A tryptophan in a loop of the target, a DUF5050 domain-containing protein, offers a broad aromatic surface at one side of a site built from strands and loops. The binder is a helical minibinder of 92 residues.

Target sequence: MNSDGSNQTNISNNPTYNVSPSWSPDGKKIVFVSKRDGNREIYIMNSDGSNQTNISNNPSFDIAPSWSPDGKKIVFTSSRNGNWEIYSIKLN

Starting binder: SRGDKDIFLSLVKEAISYIESIKGKKLSKEEMREVLRYKREGFSLYDDIMREHESRPDKLYTEEEKEMMFEAFEALAQALTEIIATYEYQNQ

Predicted complex (target, then binder):
């Protein structure tokens, strides 16, 4: 129960606005939304908060990221085309 | 404000259409129940905020109201992308 997202406590306590965190399936990485670059973008970090990297690189709103079960993709919602649509990005 | 619910509804429709198009399946009863719960809770919040907004002379949303509305939308978006991420993986 506590590890399935229903009791996800604020573990991405980043100094900027951070929402929608999601653990990778192997527990080693966290994906989240941050406004640190002036707009909502999707970031990945290690579970200890290190190595925070911007992966969306789009000037529009990118929110609600989720890992695929194998950890190779992130599905998210974006307003990049003027409408809210669902996207995926392949990691690596 | 009338369009705020449209954004909510549009995301739900987009997510359902996306899953059906790539899976040839409908959401399970449990998945649909969860999506509908987020939708009901978000609409209830939007109704309360819109009622309060309409009662004010300037008819402007406060920053807190905007944050609450966005958070409700983000929660729905998160539930949908979590479902979609699983379906994309299983459809490989």
């Amino acid at each position: 129960m506590n590890s399935d997202g229903s009791n996800q406590t604020n573990i991405s306590n980043n100094p900027t606005y951070n929402v929608s965190p999601s653990w990778s399936p192997d527990g080693k990485k966290i994906v989240f939304v941050s406004k640190r670059d002036g707009n909502r973008e999707i970031y990945i970090m290690n579970s200890d908060g290190s190595n925070q990297t911007n992966i969306s690189n789009n000037p529009s709103f990118d929110i609600a990221p989720s890992w695929s079960p194998d950890g190779k993709k992130i599905v998210f919602t974006s307003s990049r085309n003027g409408n809210w649509e669902i996207y995926s990005i392949k990691l690596n | 404000s009338r369009g705020d619910k449209d954004i909510f509804l549009s995301l739900v429709k987009e997510a359902i259409s996306y899953i059906e198009s790539i899976k040839g399946k409908k959401l399970s009863k449990e998945e649909m129940r969860e999506v509908l719960r987020y939708k009901r809770e978000g609409f209830s919040l939007y109704d309360d905020i819109m009622r309060e907004h309409e009662s004010r002379p300037d008819k402007l949303y406060t920053e807190e109201e905007k944050e609450m509305m966005f958070e409700a939308f983000e929660a729905l978006a998160q539930a949908l992308t979590e479902i979609i991420a699983t379906y994309e993986y299983q459809n490989q």

All structures and binding effects here are predicted by computer, and none has been measured. Each variant is compared with its parent, the highest-ranking design up to that point.

## Positions 11, 74, 82 and 85

What happens when L11I, E74P, E82K and A85L are combined? Binder Leu11, Glu74 and Ala85 rest against target Ile86, Ile63 and Val75, respectively, and the backbone of binder Glu82 hydrogen-bonds to target Ser66.

The variant ranks far lower and cannot be placed reliably on the target. Proline may disrupt the third helix, or leucine may crowd Val75, but the changes cannot be judged separately.

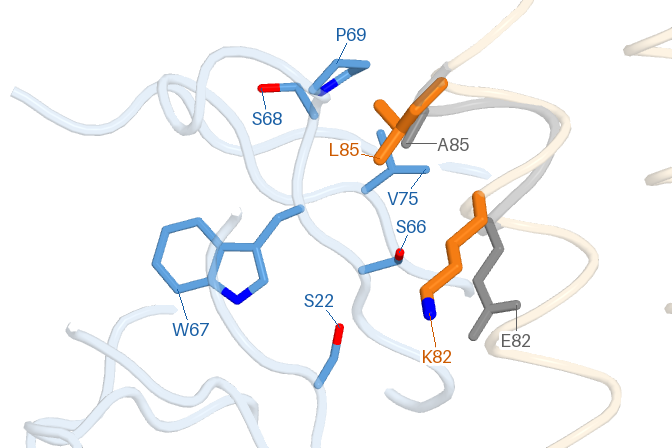
A85L and E82K near target Ser66 and Val75, with old side chains gray, new ones orange and target residues blue. The close-ups each come from a single predicted structure, whose polar contacts are dashed; only those that persist from model to model count as bonds in the text.

## Methionine at 70

How does F70M fare, given that binder Phe70 lies against target Arg40, Phe61, Ile63 and Trp84?

It is predicted to weaken binding, and the binder's placement becomes uncertain. Methionine is hydrophobic but flexible, and probably covers this patch less well than a flat ring.

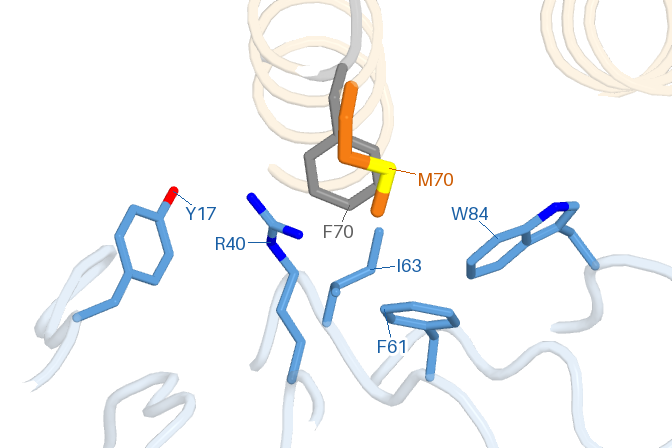
F70M with target Arg40, Phe61, Ile63 and Trp84.

## Tryptophan at 77

Binder Ala77 sits against target Thr77. What does A77W do?

It is predicted to destabilize the complex greatly, leaving no dependable binding position. The helix likely lies too close to the target here to admit a large ring.

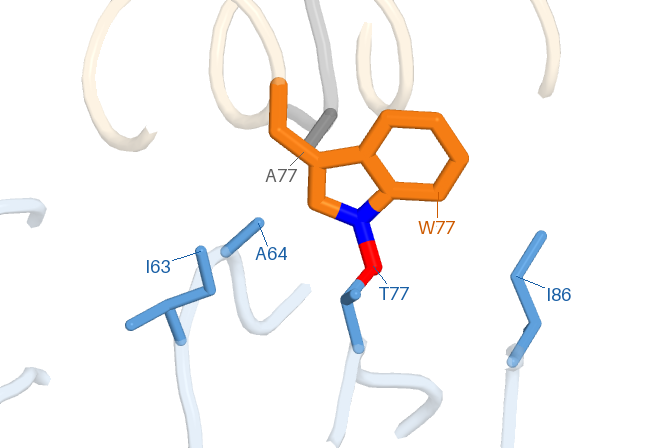
A77W near target Ile63, Ala64 and Thr77.

## Glutamine at 88

Binder Glu88 forms a salt bridge with target Lys73. What is the effect of E88Q?

The variant ranks lower, and its docking is unclear. Glutamine keeps the size but drops the charge, so attraction to the lysine probably helps this parent.

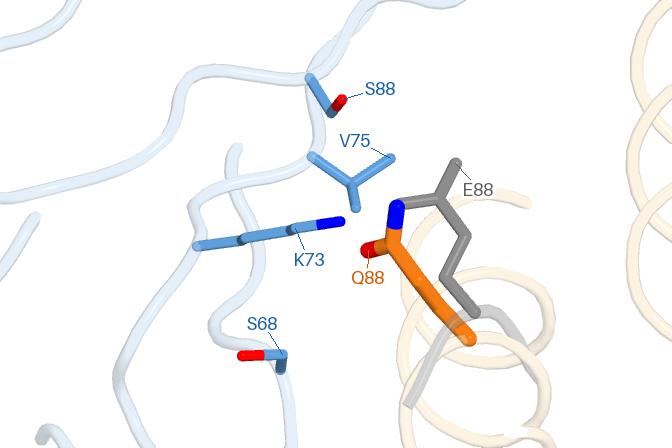
E88Q near target Lys73 and Val75.

## Positions 78, 85, 86 and 89

What follows from Q78F, A85M, T86V and Y89Q together? Binder Gln78 touches target Ala64 and hydrogen-bonds to Ser66 and the Pro65 backbone. Binder Ala85 meets target Val75, binder Thr86 grazes target Pro69, and binder Tyr89 covers target Pro69 and Asp70.

Binding is predicted to weaken sharply, with no trustworthy arrangement of the chains. Phenylalanine cannot make glutamine's hydrogen bonds, which may contribute, though no change is isolated.

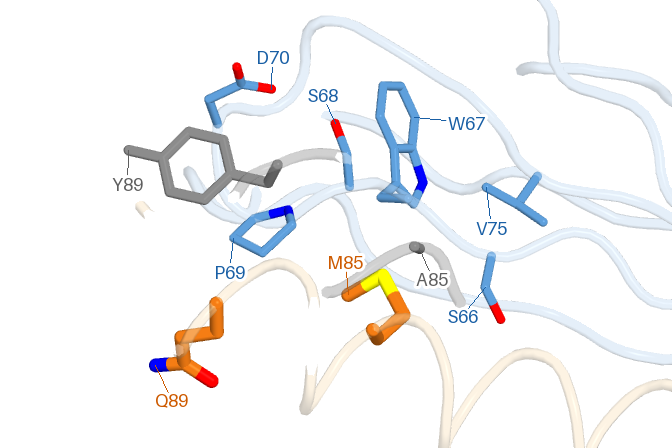
A85M and Y89Q near target Pro69, Asp70 and Val75.

## Leucine at 73

Binder Phe73 contacts target Ile63 and Trp84. How does the complex respond to F73L?

The variant is predicted to bind much more weakly and has no well-defined position. Leucine presumably lacks the reach and flat face to span both residues.

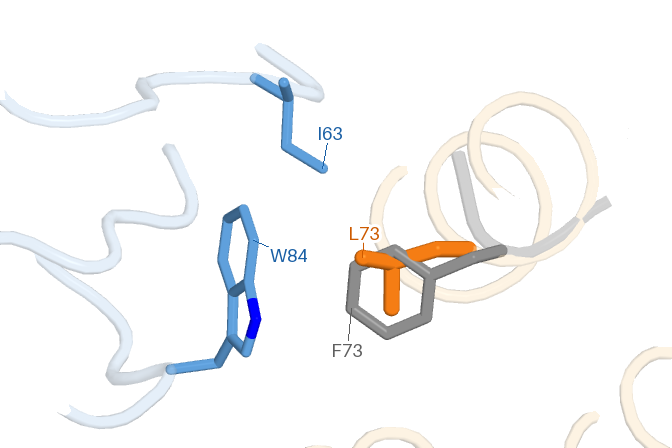
F73L with target Ile63 and Trp84.

## Asparagine at 47

Binder Asp47, on the second helix, makes no consistent contact with the target. What does D47N bring?

It is predicted to strengthen binding greatly, and this variant becomes the parent. Asn47 lies against target Asn83 and Trp84 and hydrogen-bonds to the Trp84 backbone. The binder also shifts: its Lys39 gains a salt bridge with target Glu85, and its Phe43 settles against target Thr77 and Trp84, while its Ile84 leaves target Val75 and Ile86.

An amide can donate a hydrogen bond where a carboxylate cannot, and it is less costly to bury. Both properties may help the second helix approach the target.

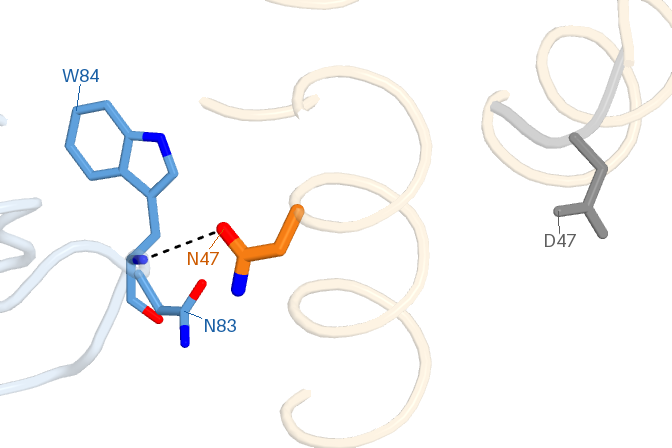
D47N with target Asn83 and Trp84, the old binder overlaid on the new pose.

## Isoleucine at 70

Binder Phe70 now touches target Arg40, Ile63 and Trp84. What comes of F70I?

The variant ranks far lower, and where it binds is uncertain. Together with the methionine result, this suggests that hydrophobicity alone is insufficient here.

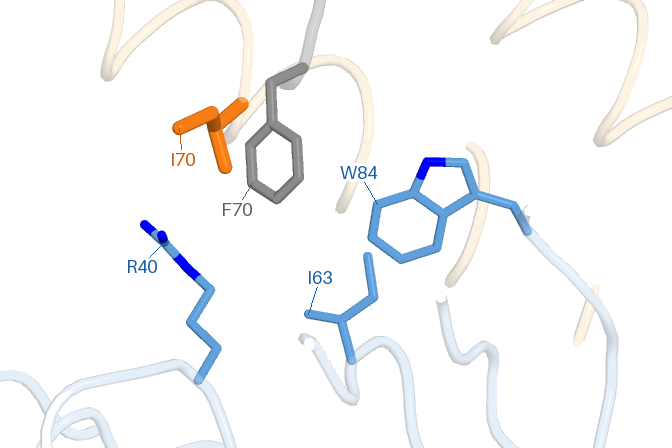
F70I with target Arg40, Ile63 and Trp84.

## Positions 12, 69, 80 and 86

How do V12A, M69L, L80M and T86V act together? Binder Val12 and Met69 have no regular target contact, while binder Leu80 and Thr86 only brush target Ile86 and Pro69, respectively.

The set is predicted to stabilize the complex, and all four changes pass into the new parent. The new side chains engage the target as little as the old ones, although binder Lys39 gains contact with target Ile86. The contacts do not clearly explain the gain, and no single change can be credited.

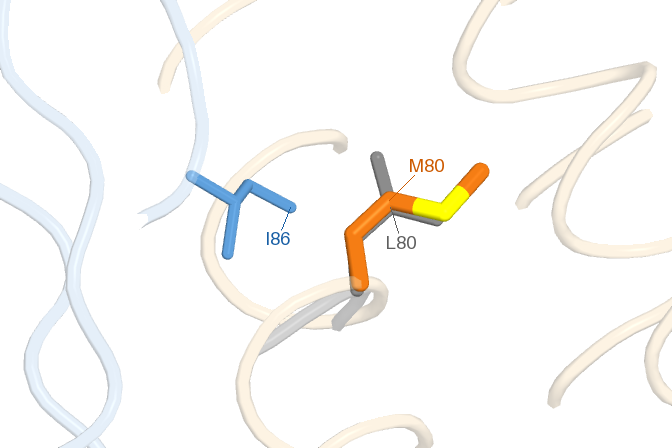
L80M beside target Ile86.

## Positions 43, 46, 77 and 92

What results from F43D, Y46E, A77L and Q92L? Binder Phe43 contacts target Thr77, Trp84, Glu85 and Ile86, and binder Tyr46 also leans on Trp84. Binder Ala77 faces target Thr77, and binder Gln92 skims target Asp70.

The variant is predicted to bind far more weakly, and no reliable complex emerges. Acids replacing rings near target Trp84 and Glu85 could be responsible, as could extra bulk at binder position 77.

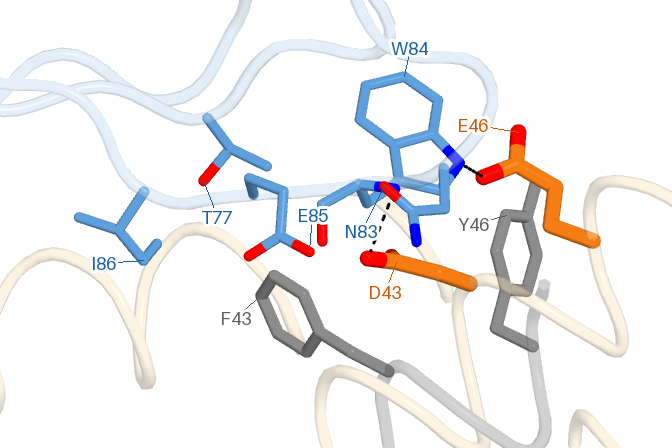
F43D and Y46E near target Thr77, Trp84, Glu85 and Ile86.

## Aspartate at 82

Binder Glu82 hydrogen-bonds to target Ser66 through its backbone. What does E82D do?

The ranking barely moves, and the parent is kept. Asp82 also hydrogen-bonds to Ser66, so the length of this acidic side chain seems to matter little.

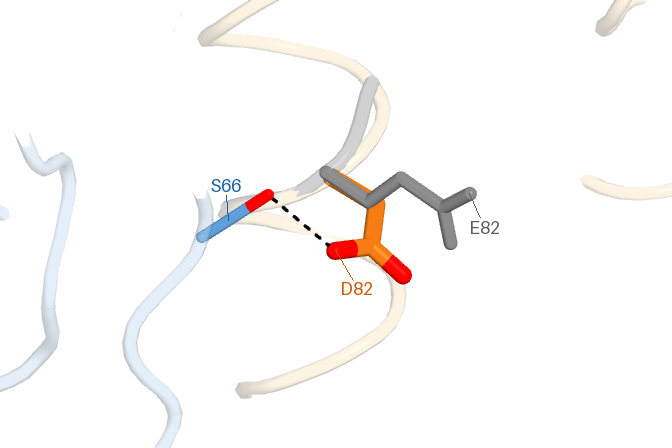
E82D with target Ser66.

## Alanine at 43

What is the effect of F43A alone, at a ring that touches target Thr77, Trp84, Glu85 and Ile86?

It is predicted to weaken binding severely. Ala43 retains only a faint contact with Trp84. A methyl group cannot fill the ring's space, which suggests that Phe43 is a main anchor.

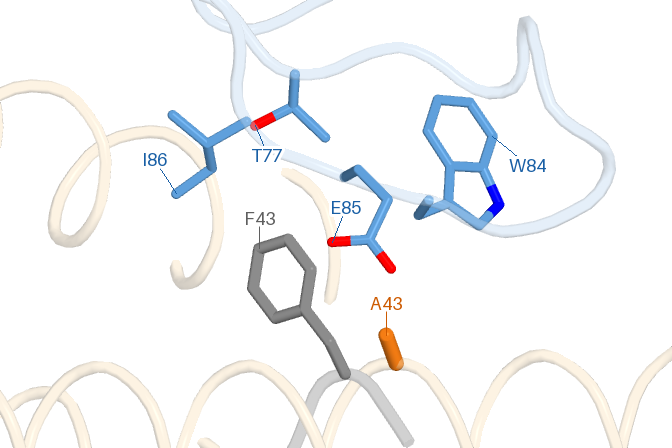
F43A with target Thr77, Trp84, Glu85 and Ile86.

## Tyrosine at 70

How does F70Y compare with the parent, whose Phe70 meets target Arg40, Ile63 and Trp84?

It ranks about level and is not carried forward. Tyr70 stays against Arg40 and Ile63 but loses Trp84. Since methionine and isoleucine both rank lower, the aromatic ring appears to be what counts.

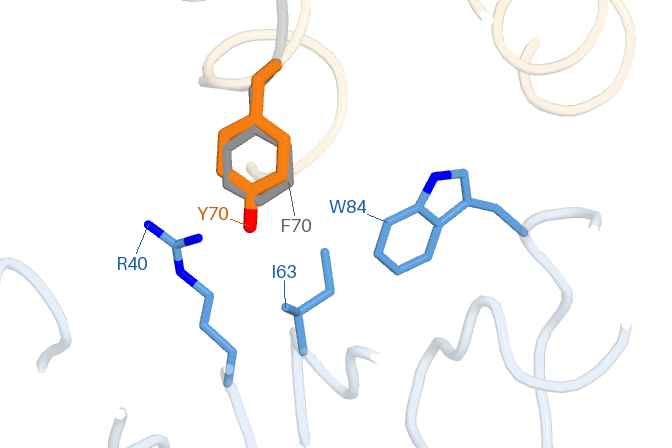
F70Y with target Arg40, Ile63 and Trp84.

## Valine at 77

What happens with A77V, where binder Ala77 meets target Thr77?

The variant ranks far lower, without a credible docking position. Valine, like tryptophan, probably overfills a narrow gap, and its branched side chain also suits a helix less well than alanine does.

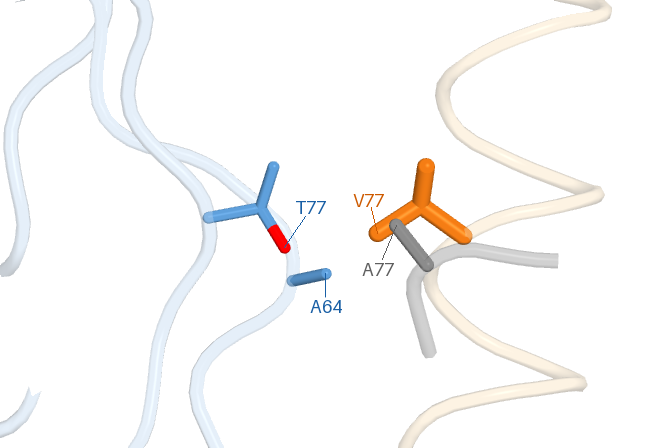
A77V near target Ala64 and Thr77.

## Aspartate at 74

Binder Glu74 lies along target Ile63. What does E74D change?

Predicted binding is essentially unchanged, so the parent stays. Asp74 only grazes target Val19, Ile63 and Ala64, and binder Phe70 loses contact with target Trp84. Neither weakened contact seems essential.

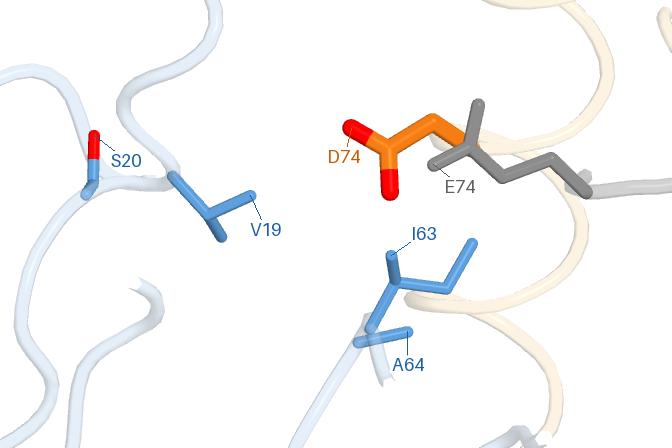
E74D near target Val19, Ile63 and Ala64.

## Positions 70, 78, 82 and 85

How do F70Y, Q78M, E82D and A85Y combine? Binder Phe70 touches target Arg40, Ile63 and Trp84, and binder Gln78 meets target Ala64 while hydrogen-bonding to Ser66 and the Pro65 backbone. The backbone of binder Glu82 also bonds to Ser66, and binder Ala85 faces target Val75.

The combination is predicted to destabilize the complex greatly. Met78 keeps the Ala64 contact but loses the hydrogen bonds, and binder Thr81 loses its bond to Ser66, although Asp82 makes one. Tyr85 rests on Val75, while Tyr70 only brushes Arg40 and Ile63. F70Y and E82D are each neutral alone, so suspicion falls on Q78M, A85Y or an interplay among the changes.

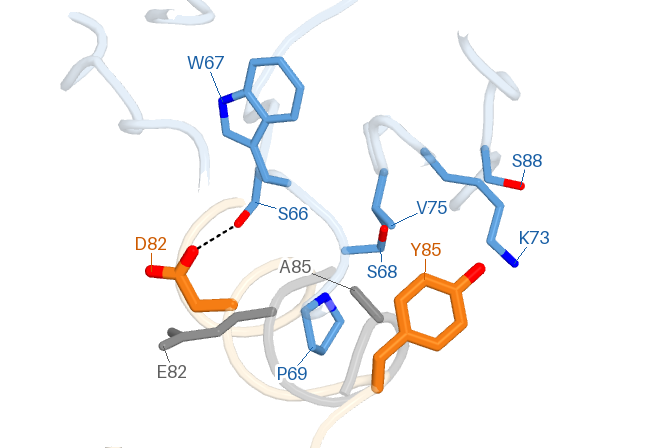
A85Y and E82D near target Ser66, Pro69 and Val75.

## The resulting design

The best design carries D47N along with V12A, M69L, L80M and T86V. It ranks far higher than the start, and its interface is predicted with confidence.

Final binder: SRGDKDIFLSLAKEAISYIESIKGKKLSKEEMREVLRYKREGFSLYNDIMREHESRPDKLYTEEEKEMLFEAFEALAQAMTEIIAVYEYQNQ

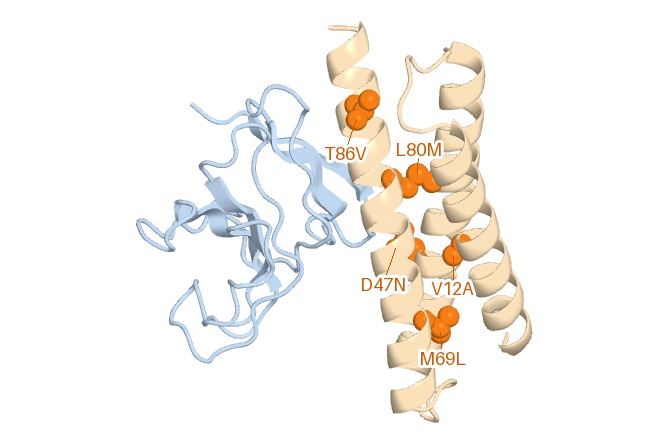
The final complex, with the target pale blue, the binder pale orange and side chains that differ from the start as orange spheres.

## What this target wants

The predictions favor aromatic rings around target Trp84 and Ile63: phenylalanine at binder positions 43 and 73, and phenylalanine or tyrosine at 70. Binder Tyr46 adds to this cluster but is not tested alone. Beside it, they favor neutral Asn47 bonding to the Trp84 backbone, with binder Lys39 paired to target Glu85.

Along the third helix, they favor a small alanine at 77 against target Thr77. Binder Gln78, Thr81 and the backbone at 82 hydrogen-bond to the target loop from Ala64 to Ser66, while binder Ala85 and Tyr89 cover target Val75 and Pro69. These contacts seem worth keeping, though the evidence for positions 78, 85 and 89 comes from combined changes, and Thr81 is never varied. Either acid serves at 74 or 82. Glutamate is preferred to glutamine at 88 in the starting design, although its salt bridge is not among the final contacts.

The changes the predictions most clearly disfavor are replacing the rings at 43, 70 or 73 with aliphatic side chains, enlarging position 77, and keeping aspartate at 47.